# A two-helix minibinder on an archaeal Nudix hydrolase

The binder covered a surface made largely of loops on an archaeal Nudix hydrolase domain-containing protein. Three stretches of the target formed it: one around Lys26 and Leu27, another around Pro89 and Lys91, and a third running from Ser130 past Phe135 and Pro136 to Arg139.

Target sequence: MPIKKCIVAGCMVIEGGRMLMVKHKKLGIWVPPGGHVEENEFPYEAAIRETKEETGIDVELIGDDNVKHTDEAAHTLPEPFVILYENVPYKTQPMHIHFDMVYVGNRIGGEIAANDESTDIRWMSKDEISIMETFPNVREVALKALERYGNL

Starting binder: NRAAYIRRQIARASQRLQEIYEEYAEGMAQGKGDPGNKDEDDDFDPDDDMWAMMMLLMLINQLIAMLQ

Modelled complex:
Amino acid sequence: MPIKKCIVAGCMVIEGGRMLMVKHKKLGIWVPPGGHVEENEFPYEAAIRETKEETGIDVELIGDDNVKHTDEAAHTLPEPFVILYENVPYKTQPMHIHFDMVYVGNRIGGEIAANDESTDIRWMSKDEISIMETFPNVREVALKALERYGNL
Amino acid sequence: NRAAYIRRQIARASQRLQEIYEEYAEGMAQGKGDPGNKDEDDDFDPDDDMWAMMMLLMLINQLIAMLQ
């Protein structure tokens, strides 16, 4: 039986050694901002859009500078920090798979403005992330991103 | 220590699971969410409650596995 597959994208926004986290209204756990990639939208665009919609924060994505290319036909896009395979319940269906494009970014504007999909938004320190309520993979990936980018 | 920390996470997720279950059970006992029971001020959503309970059970199971 084919399992529904979705592409999701999100952004671990890092500023001053802290990471932006959103508390899920129903679950009460902390996650970076993110959501489903929309029709006719690229994952990196979804990461930026979802961050703005959920938190009010404008971000630029930090990419690996492994390969940089720009000409009239093509240019390099930011790479995700990690791509995760996630098997999760879905509200109206039994299970589906997320291909989760997890980006890292830094704040270039905006101010925290909660929406009705979350109960709280915080800039969390490494210590706060270490004890926040969340899925183990979310915590481990967040801590790895802070290790790489938290002192910039 | 790490084990005490994980047990705290399990306790918090279990408390939230219990809270959602109580809201679900109260809503079902009152006939909310049944076809034909329409109350504009009723924000009871049993499918969302079931989803949330499944997500929290997954979290708890993952945390328990980390203790072993």
């Amino acid at each position: 039986m084919p399992i529904k597959k979705c592409i999701v994208a999100g952004c671990m926004v890092i500023e001053g050694g802290r990471m932006l986290m959103v508390k899920h209204k129903k679950l009460g756990i902390w996650v970076p901002p993110g959501g489903h990639v929309e029709e006719n939208e690229f994952p990196y665009e979804a990461a930026i859009r979802e961050t703005k919609e959920e938190t009010g924060i404008d971000v630029e994505l930090i990419g690996d500078d492994n390969v940089k290319h720009t000409d009239e036909a093509a240019h390099t896009l930011p790479e995700p920090f990690v791509i995760l395979y996630e098997n999760v319940p879905y509200k109206t269906q039994p299970m589906h798979i997320h291909f989760d494009m997890v980006y890292v970014g830094n704040r270039i504007g905006g101010e925290i403005a909660a929406n009705d999909e979350s109960t709280d938004i915080r800039w969390m320190s490494k210590d706060e992330i270490s004890i926040m309520e969340t899925f183990p993979n979310v915590r481990e990936v967040a801590l790895k991103a802070l290790e790489r980018y938290g002192n910039l | 220590n790490r084990a005490a920390y994980i047990r705290r996470q399990i306790a918090r997720a279990s408390q939230r699971l219990q809270e959602i279950y109580e809201e679900y059970a109260e809503g079902m006992a009152q006939g909310k969410g049944d076809p034909g029971n329409k109350d504009e001020d009723d924000d009871f959503d049993p499918d969302d409650d079931m989803w949330a309970m499944m997500m929290l059970l997954m979290l708890i199971n993952q945390l328990i596995a980390m203790l072993q």

In this 68-residue binder, Tyr5, Gln9 and Arg12 of the first helix faced the third stretch. The second helix spanned the site, with Asp48 and Asp49 beside the target's lysines and Trp51, Met55 and Leu59 against its nonpolar groups.

All structures and binding effects described here came from computation, not from measurement. Each variant was built on the working design, the best one up to that point, and compared with it.

## The helix faces and their margins

The first variant changed binder arginine 12 to phenylalanine and methionine 54 to alanine, for a predicted gain. Arg12 had rested against target Glu133, whereas Phe12 also reached Gly28 and Ile29, and the small Ala54 still touched Pro89. An aromatic ring plausibly suited the exposed backbone and aliphatic surface near position 12, although the two replacements were not separated. Both entered the working design.

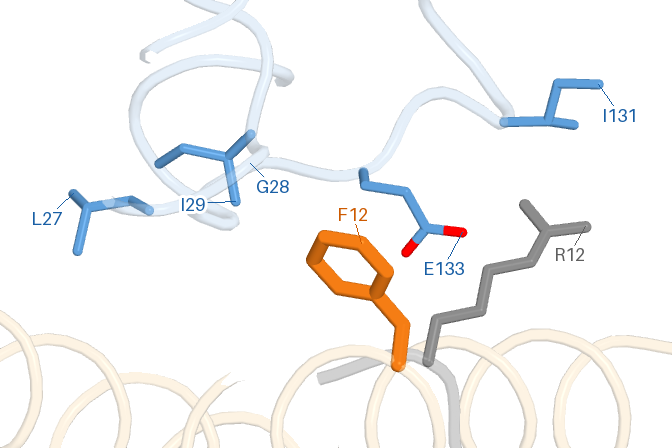
Arginine 12 to phenylalanine, with the old side chain in gray, the new one in orange, and target Leu27, Gly28, Ile29, Ile131 and Glu133 in blue. The close-ups each come from a single predicted structure, whose polar contacts are dashed; the discussion ignores those that don't recur across predictions.

Replacing methionine 50 with asparagine was predicted to be neutral. Neither side chain made lasting contact with the target, so the change in polarity probably had little to act on. Met50 stayed.

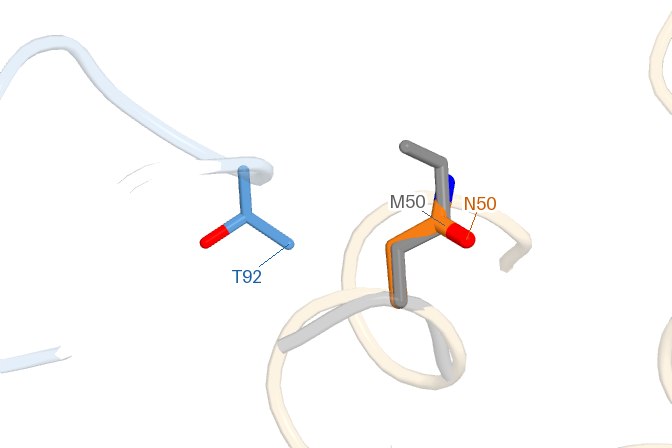
Methionine 50 to asparagine, shown with target Thr92.

Phenylalanine 12 to tryptophan, together with arginine 16 to isoleucine, gave a predicted loss and was dropped. Trp12 met the same target residues as Phe12. Arg16, however, had hydrogen-bonded to the backbone of target Lys26 and lain against Leu27, and the shorter, nonpolar isoleucine only grazed them. Binder Gln9 also lost its hydrogen bond to the Ile131 backbone.

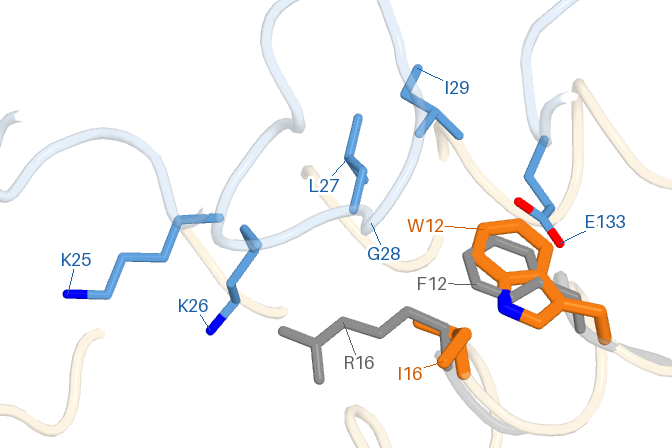
Phenylalanine 12 to tryptophan and arginine 16 to isoleucine, beside target Lys25 through Ile29 and Glu133.

When phenylalanine 12 to tryptophan was paired instead with glutamine 62 to threonine, the predicted effect was neutral. Trp12 again found no new partners. Thr62 settled against target Pro136, which Gln62 had only brushed, while binder Gln9, Arg16 and Asp48 gave up contacts elsewhere. The working design stood, and the apparent tolerance of tryptophan cast suspicion on Ile16 in the preceding variant.

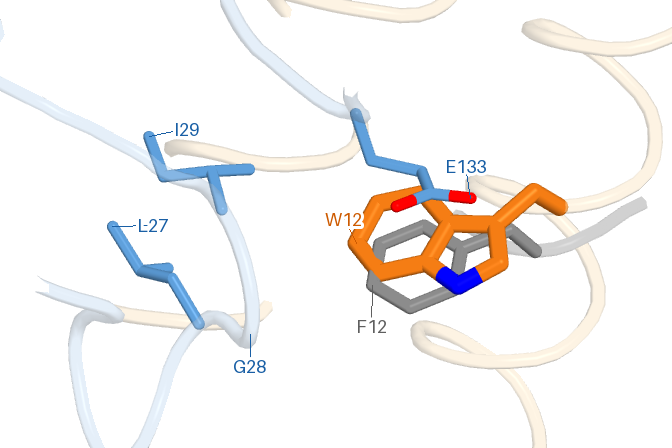
Phenylalanine 12 to tryptophan, with target Leu27, Gly28, Ile29 and Glu133.

## The Ser130 to Arg139 stretch and the opposite rim

Changing glutamate 23 to serine and leucine 59 to phenylalanine was predicted to destabilize the complex. Ser23 lost the glutamate's faint contact with target Lys26. Phe59 spread from Phe135 onto Thr134 and Pro136, but binder Met58 came away from Phe135. Either the missing charge or a rearrangement around the larger ring could have been responsible, and neither replacement was kept.

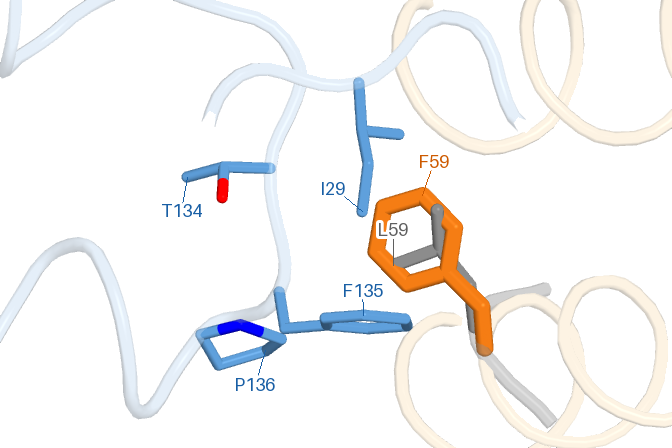
Leucine 59 to phenylalanine, with target Ile29, Thr134, Phe135 and Pro136.

Tyrosine 5 to leucine, made alone, was predicted to be beneficial and joined the working design. The tyrosine had hydrogen-bonded to target Arg139 and the Ser130 backbone, whereas leucine simply lay against Ile131. Binder Gln9 lost contacts with Ile131 and Glu133 as well. A compact aliphatic group may have fitted Ile131 better, and hydrogen bonds at an exposed edge often add little because water competes for them.

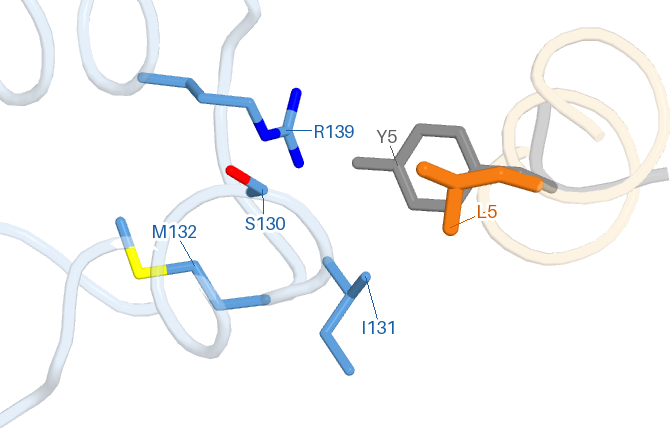
Tyrosine 5 to leucine, with target Ser130, Ile131, Met132 and Arg139.

A large predicted loss followed from leucine 5 to methionine combined with aspartate 48 to proline. No reliable placement of the binder emerged, so its new contacts could not be read. Leu5 had touched target Ile131, and Asp48 had formed a salt bridge with Lys26. Proline removed that charge and may have distorted the second helix, but the methionine could not be cleared. The variant was discarded.

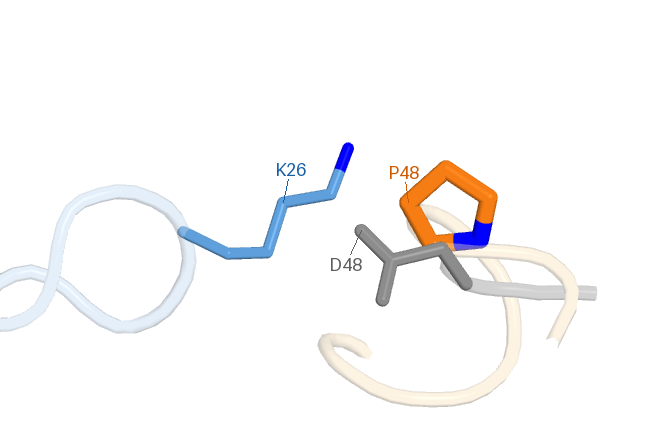
Aspartate 48 to proline near target Lys26, with the variant overlaid on the earlier design's pose.

Lysine 38 to arginine with leucine 63 to tyrosine was predicted to stabilize the complex, and both were carried forward. Binder position 38, in the connecting loop, stayed clear of the target. Leu63 had scarcely reached Pro136, whereas Tyr63 lay against it and hydrogen-bonded to Arg139 and the Thr134 backbone. Binder Gln9 also gained hydrogen bonds to the backbone of Met132 and Thr134. Tyrosine was the likelier contributor, as rings pack well on proline, though it was never introduced alone.

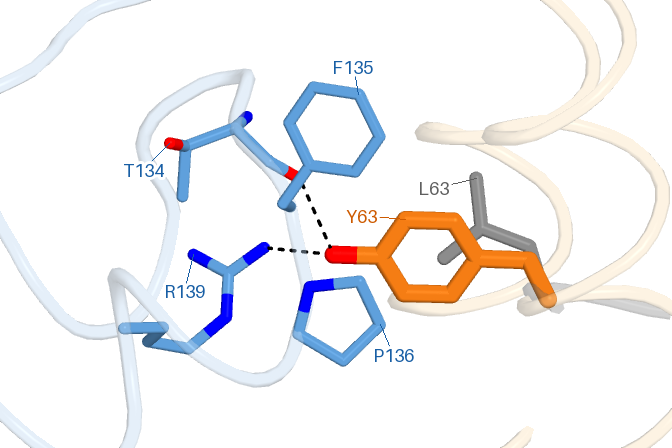
Leucine 63 to tyrosine, with target Thr134, Phe135, Pro136 and Arg139.

Leucine 59 to methionine and tyrosine 63 to phenylalanine together made no appreciable predicted difference, so the working design remained. Met59 added target Ile29 and Thr134 to its contact with Phe135. Phe63 stayed on Pro136 but lacked the tyrosine's hydrogen bonds. The ring may therefore have mattered more than its hydroxyl, unless the methionine's wider reach offset a loss.

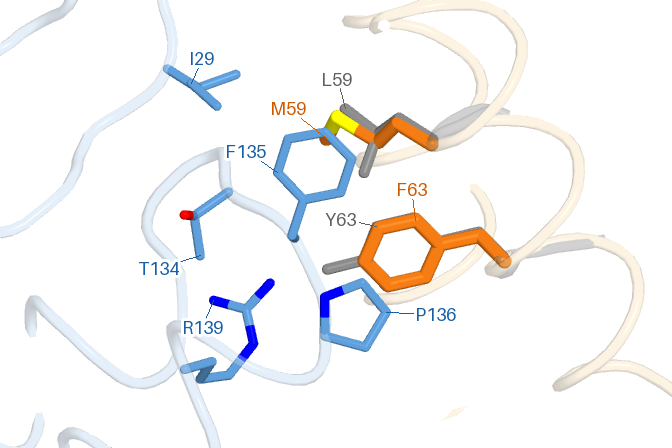
Tyrosine 63 to phenylalanine and leucine 59 to methionine, with target Ile29, Thr134 through Pro136, and Arg139.

## Around Lys26, Lys91 and Pro136

The conservative replacements arginine 8 to lysine and aspartate 49 to glutamate were predicted to be neutral and were not adopted. Lys8 gave up a marginal contact with target Ile131, and Glu49 preserved the salt bridge to Lys26. That lysine also exchanged binder Asp48 for Glu23 as a partner, suggesting that it could choose among nearby acids.

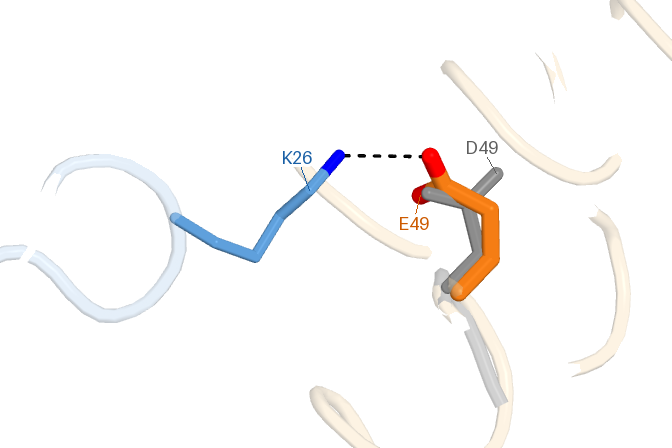
Aspartate 49 to glutamate, beside target Lys26.

Aspartate 49 to histidine plus tyrosine 63 to aspartate was predicted to be strongly deleterious and was rejected. His49 made only glancing contact with target Lys26 in place of a salt bridge. Asp63 hardly reached Pro136 and made none of the tyrosine's hydrogen bonds, failing to pair with Arg139 despite its charge. Binder Gln9 also lost its bond to the Met132 backbone. Both sites had lost contacts, so this variant alone could not divide the blame.

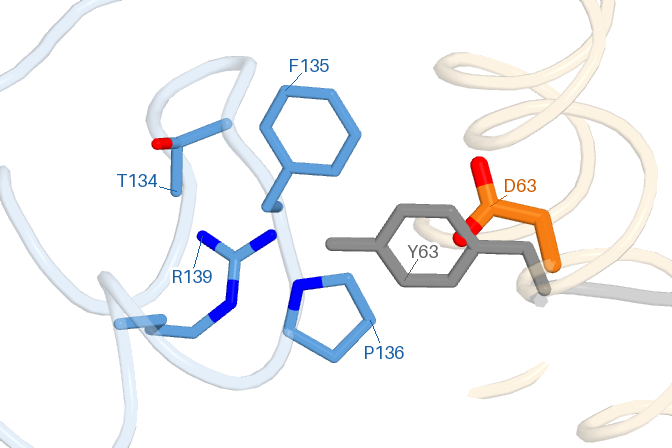
Tyrosine 63 to aspartate, with target Thr134, Phe135, Pro136 and Arg139.

Neither a gain nor a loss was predicted for aspartate 39 to glycine with aspartate 49 to leucine. Loop position 39 had no stable target contact in either form. Leu49 traded the salt bridge for packing against target Lys26, which again switched from binder Asp48 to Glu23. The pair was not kept, but the apparent dispensability of the charge at 49 pointed to Asp63 as the main cost in the previous variant.

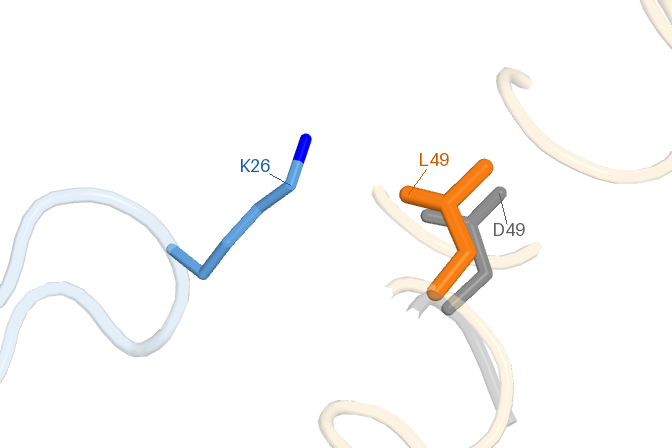
Aspartate 49 to leucine, next to target Lys26.

Aspartate 48 to glutamate alongside aspartate 49 to leucine was likewise predicted to be neutral, leaving the working design unchanged. Both new side chains rested on target Lys26, but the aspartates' salt bridges to Lys26 and Lys91 disappeared, as did the contact between binder Ala52 and Lys26. Binder Glu23 again paired with Lys26 and may have compensated.

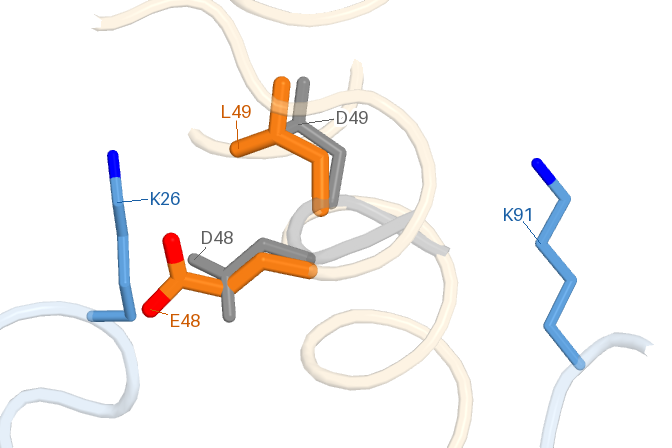
Aspartate 48 to glutamate and aspartate 49 to leucine, with target Lys26 and Lys91.

Arginine 16 to isoleucine, combined with aspartate 47 to phenylalanine, produced a large predicted loss and was set aside. The binder could not be positioned with confidence. Asp47 had only skirted target Lys91, while Arg16 had held the Lys26 backbone and Leu27. Losing that hold probably contributed, but an earlier Ile16 variant had stayed docked, so Phe47 may have added to the damage.

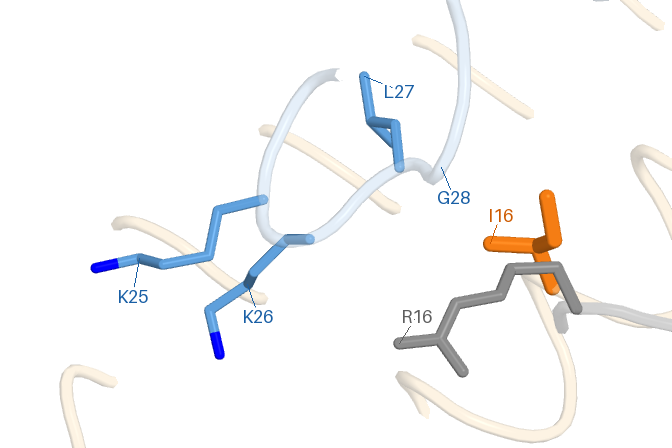
Arginine 16 to isoleucine, with target Lys25, Lys26, Leu27 and Gly28.

## Phe135 and the lysine edge

On its own, leucine 59 to glutamate was predicted to destabilize the complex, so leucine stayed. Glutamate still touched target Phe135, which meant that the change was in chemistry rather than partners. A carboxylate pressed against a nonpolar ring probably paid for shedding water without receiving a countercharge.

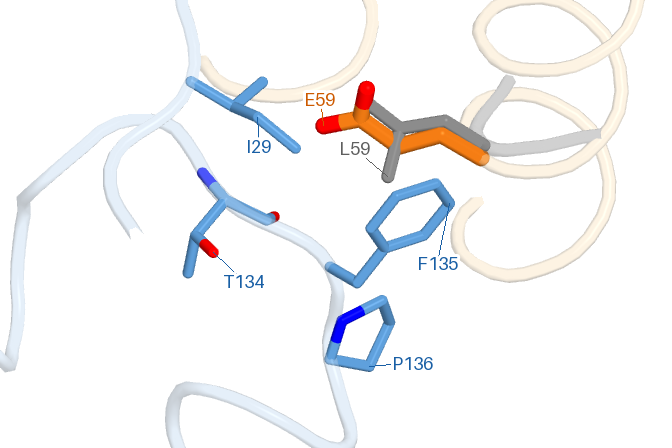
Leucine 59 to glutamate, with target Ile29, Thr134, Phe135 and Pro136.

Leucine 59 to phenylalanine with glutamine 62 to alanine had a neutral predicted effect and was not retained. Phe59 reached target Ile29 and Thr134 as well as Phe135. Ala62 kept Pro136 but left Phe135, which binder Tyr63 now touched. Phenylalanine was thus acceptable here, and its earlier predicted loss may have reflected the accompanying Ser23 or different neighbors.

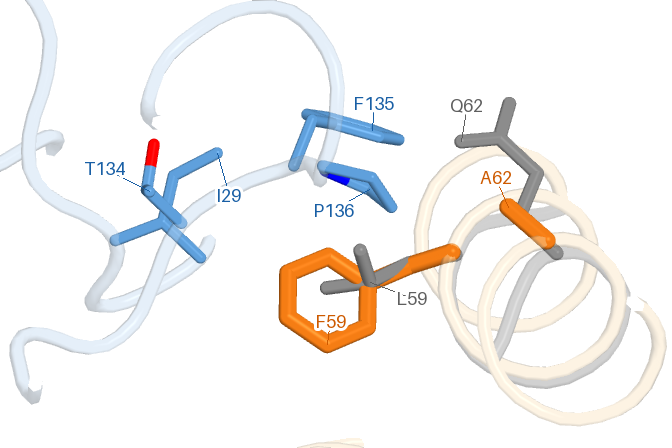
Leucine 59 to phenylalanine and glutamine 62 to alanine, with target Ile29, Thr134, Phe135 and Pro136.

Aspartate 49 to leucine by itself was predicted to be neutral. As before, leucine lay against target Lys26, whose salt bridges moved from binder Asp48 and Asp49 to Glu23. This isolated replacement showed that the predicted interface did not depend on an acid at 49, though it offered no reason to abandon Asp49.

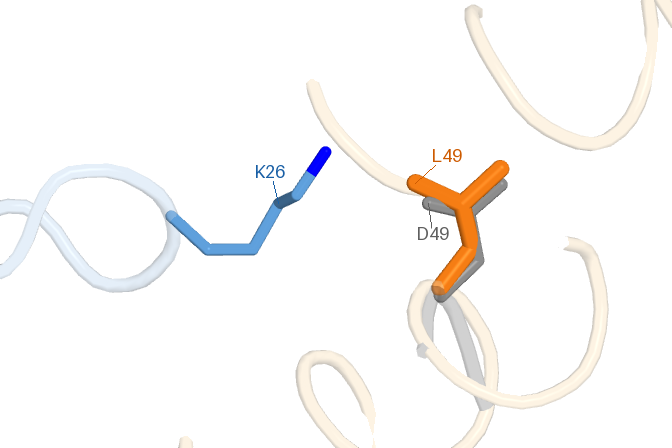
Aspartate 49 to leucine as a single replacement, with target Lys26.

Changing arginine 16 to isoleucine and isoleucine 20 to glutamate was predicted to be severely deleterious, and both were discarded. No dependable docked arrangement remained. Arg16 and Ile20 had both contacted target Lys26, through its backbone and by packing, respectively. Altering them together plausibly released the first helix from that loop, and a new acid near the lysine evidently did not make up for it.

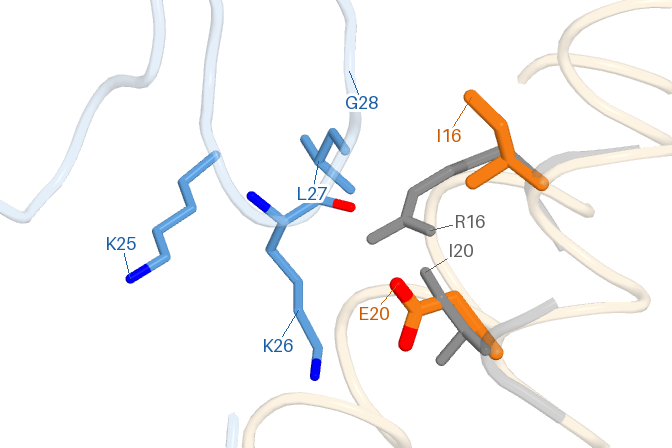
Arginine 16 to isoleucine and isoleucine 20 to glutamate, with target Lys25 through Gly28 and the variant overlaid on the earlier design's pose.

Alanine 11 to glutamate with aspartate 48 to glutamate left predicted binding about the same and was not adopted. Position 11 made no persistent target contact before or after. Glu48 touched target Lys26 and Lys91 without the aspartate's salt bridges, and binder Glu23 once more paired with Lys26.

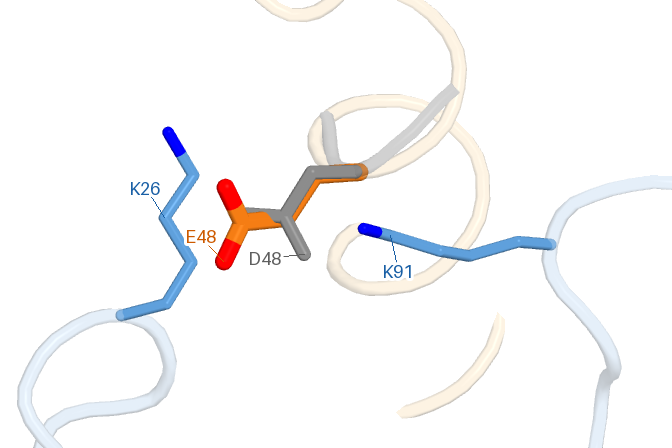
Aspartate 48 to glutamate, with target Lys26 and Lys91.

## The interface as a whole

The best design was the one formed when Arg38 and Tyr63 joined Leu5, Phe12 and Ala54. It had a confidently modelled interface and a large predicted gain over the starting binder.

Final binder: NRAALIRRQIAFASQRLQEIYEEYAEGMAQGKGDPGNRDEDDDFDPDDDMWAMAMLLMLINQYIAMLQ

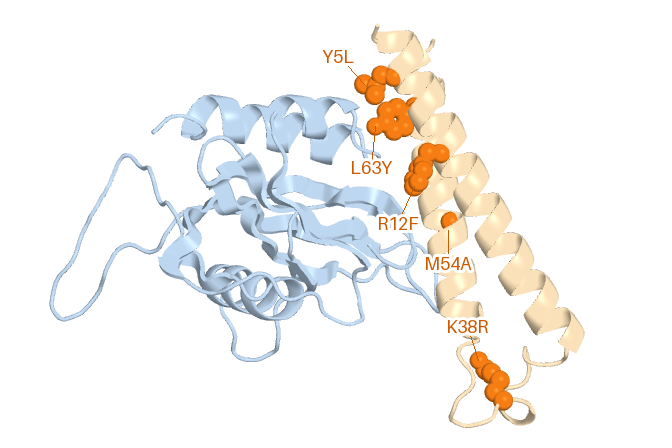
The final complex, with the target in pale blue, the binder in pale orange, and side chains that differ from the start as orange spheres.

The predictions favored a nonpolar center on the second helix. Binder Trp51 lay among target His24, Leu27 and Pro89 through Lys91, while Met55, Met58 and Leu59 covered Phe135. The first three were never varied, so their importance rested on contacts alone. Position 59 preferred a hydrophobic side chain to glutamate, with no clear benefit from anything larger than leucine. At 63, the predictions supported an aromatic ring on Pro136 and argued against aspartate.

On the first helix, they favored leucine over tyrosine at 5, against target Ile131, and supported an aromatic residue at 12, over Gly28, Ile29 and Glu133. Binder Gln9 supplied hydrogen bonds to the target backbone between Ile131 and Thr134. Arg16 appeared worth preserving, along with Ile20: every variant carrying Ile16 brought a predicted loss, although each contained a second replacement.

Around target Lys26 and Lys91, the predictions allowed salt bridges to be rearranged, with binder Glu23 available as an alternative partner for Lys26. They counseled against proline at 48, a charge against Phe135, and giving up the long hydrogen-bond donor that reached the Lys26 backbone.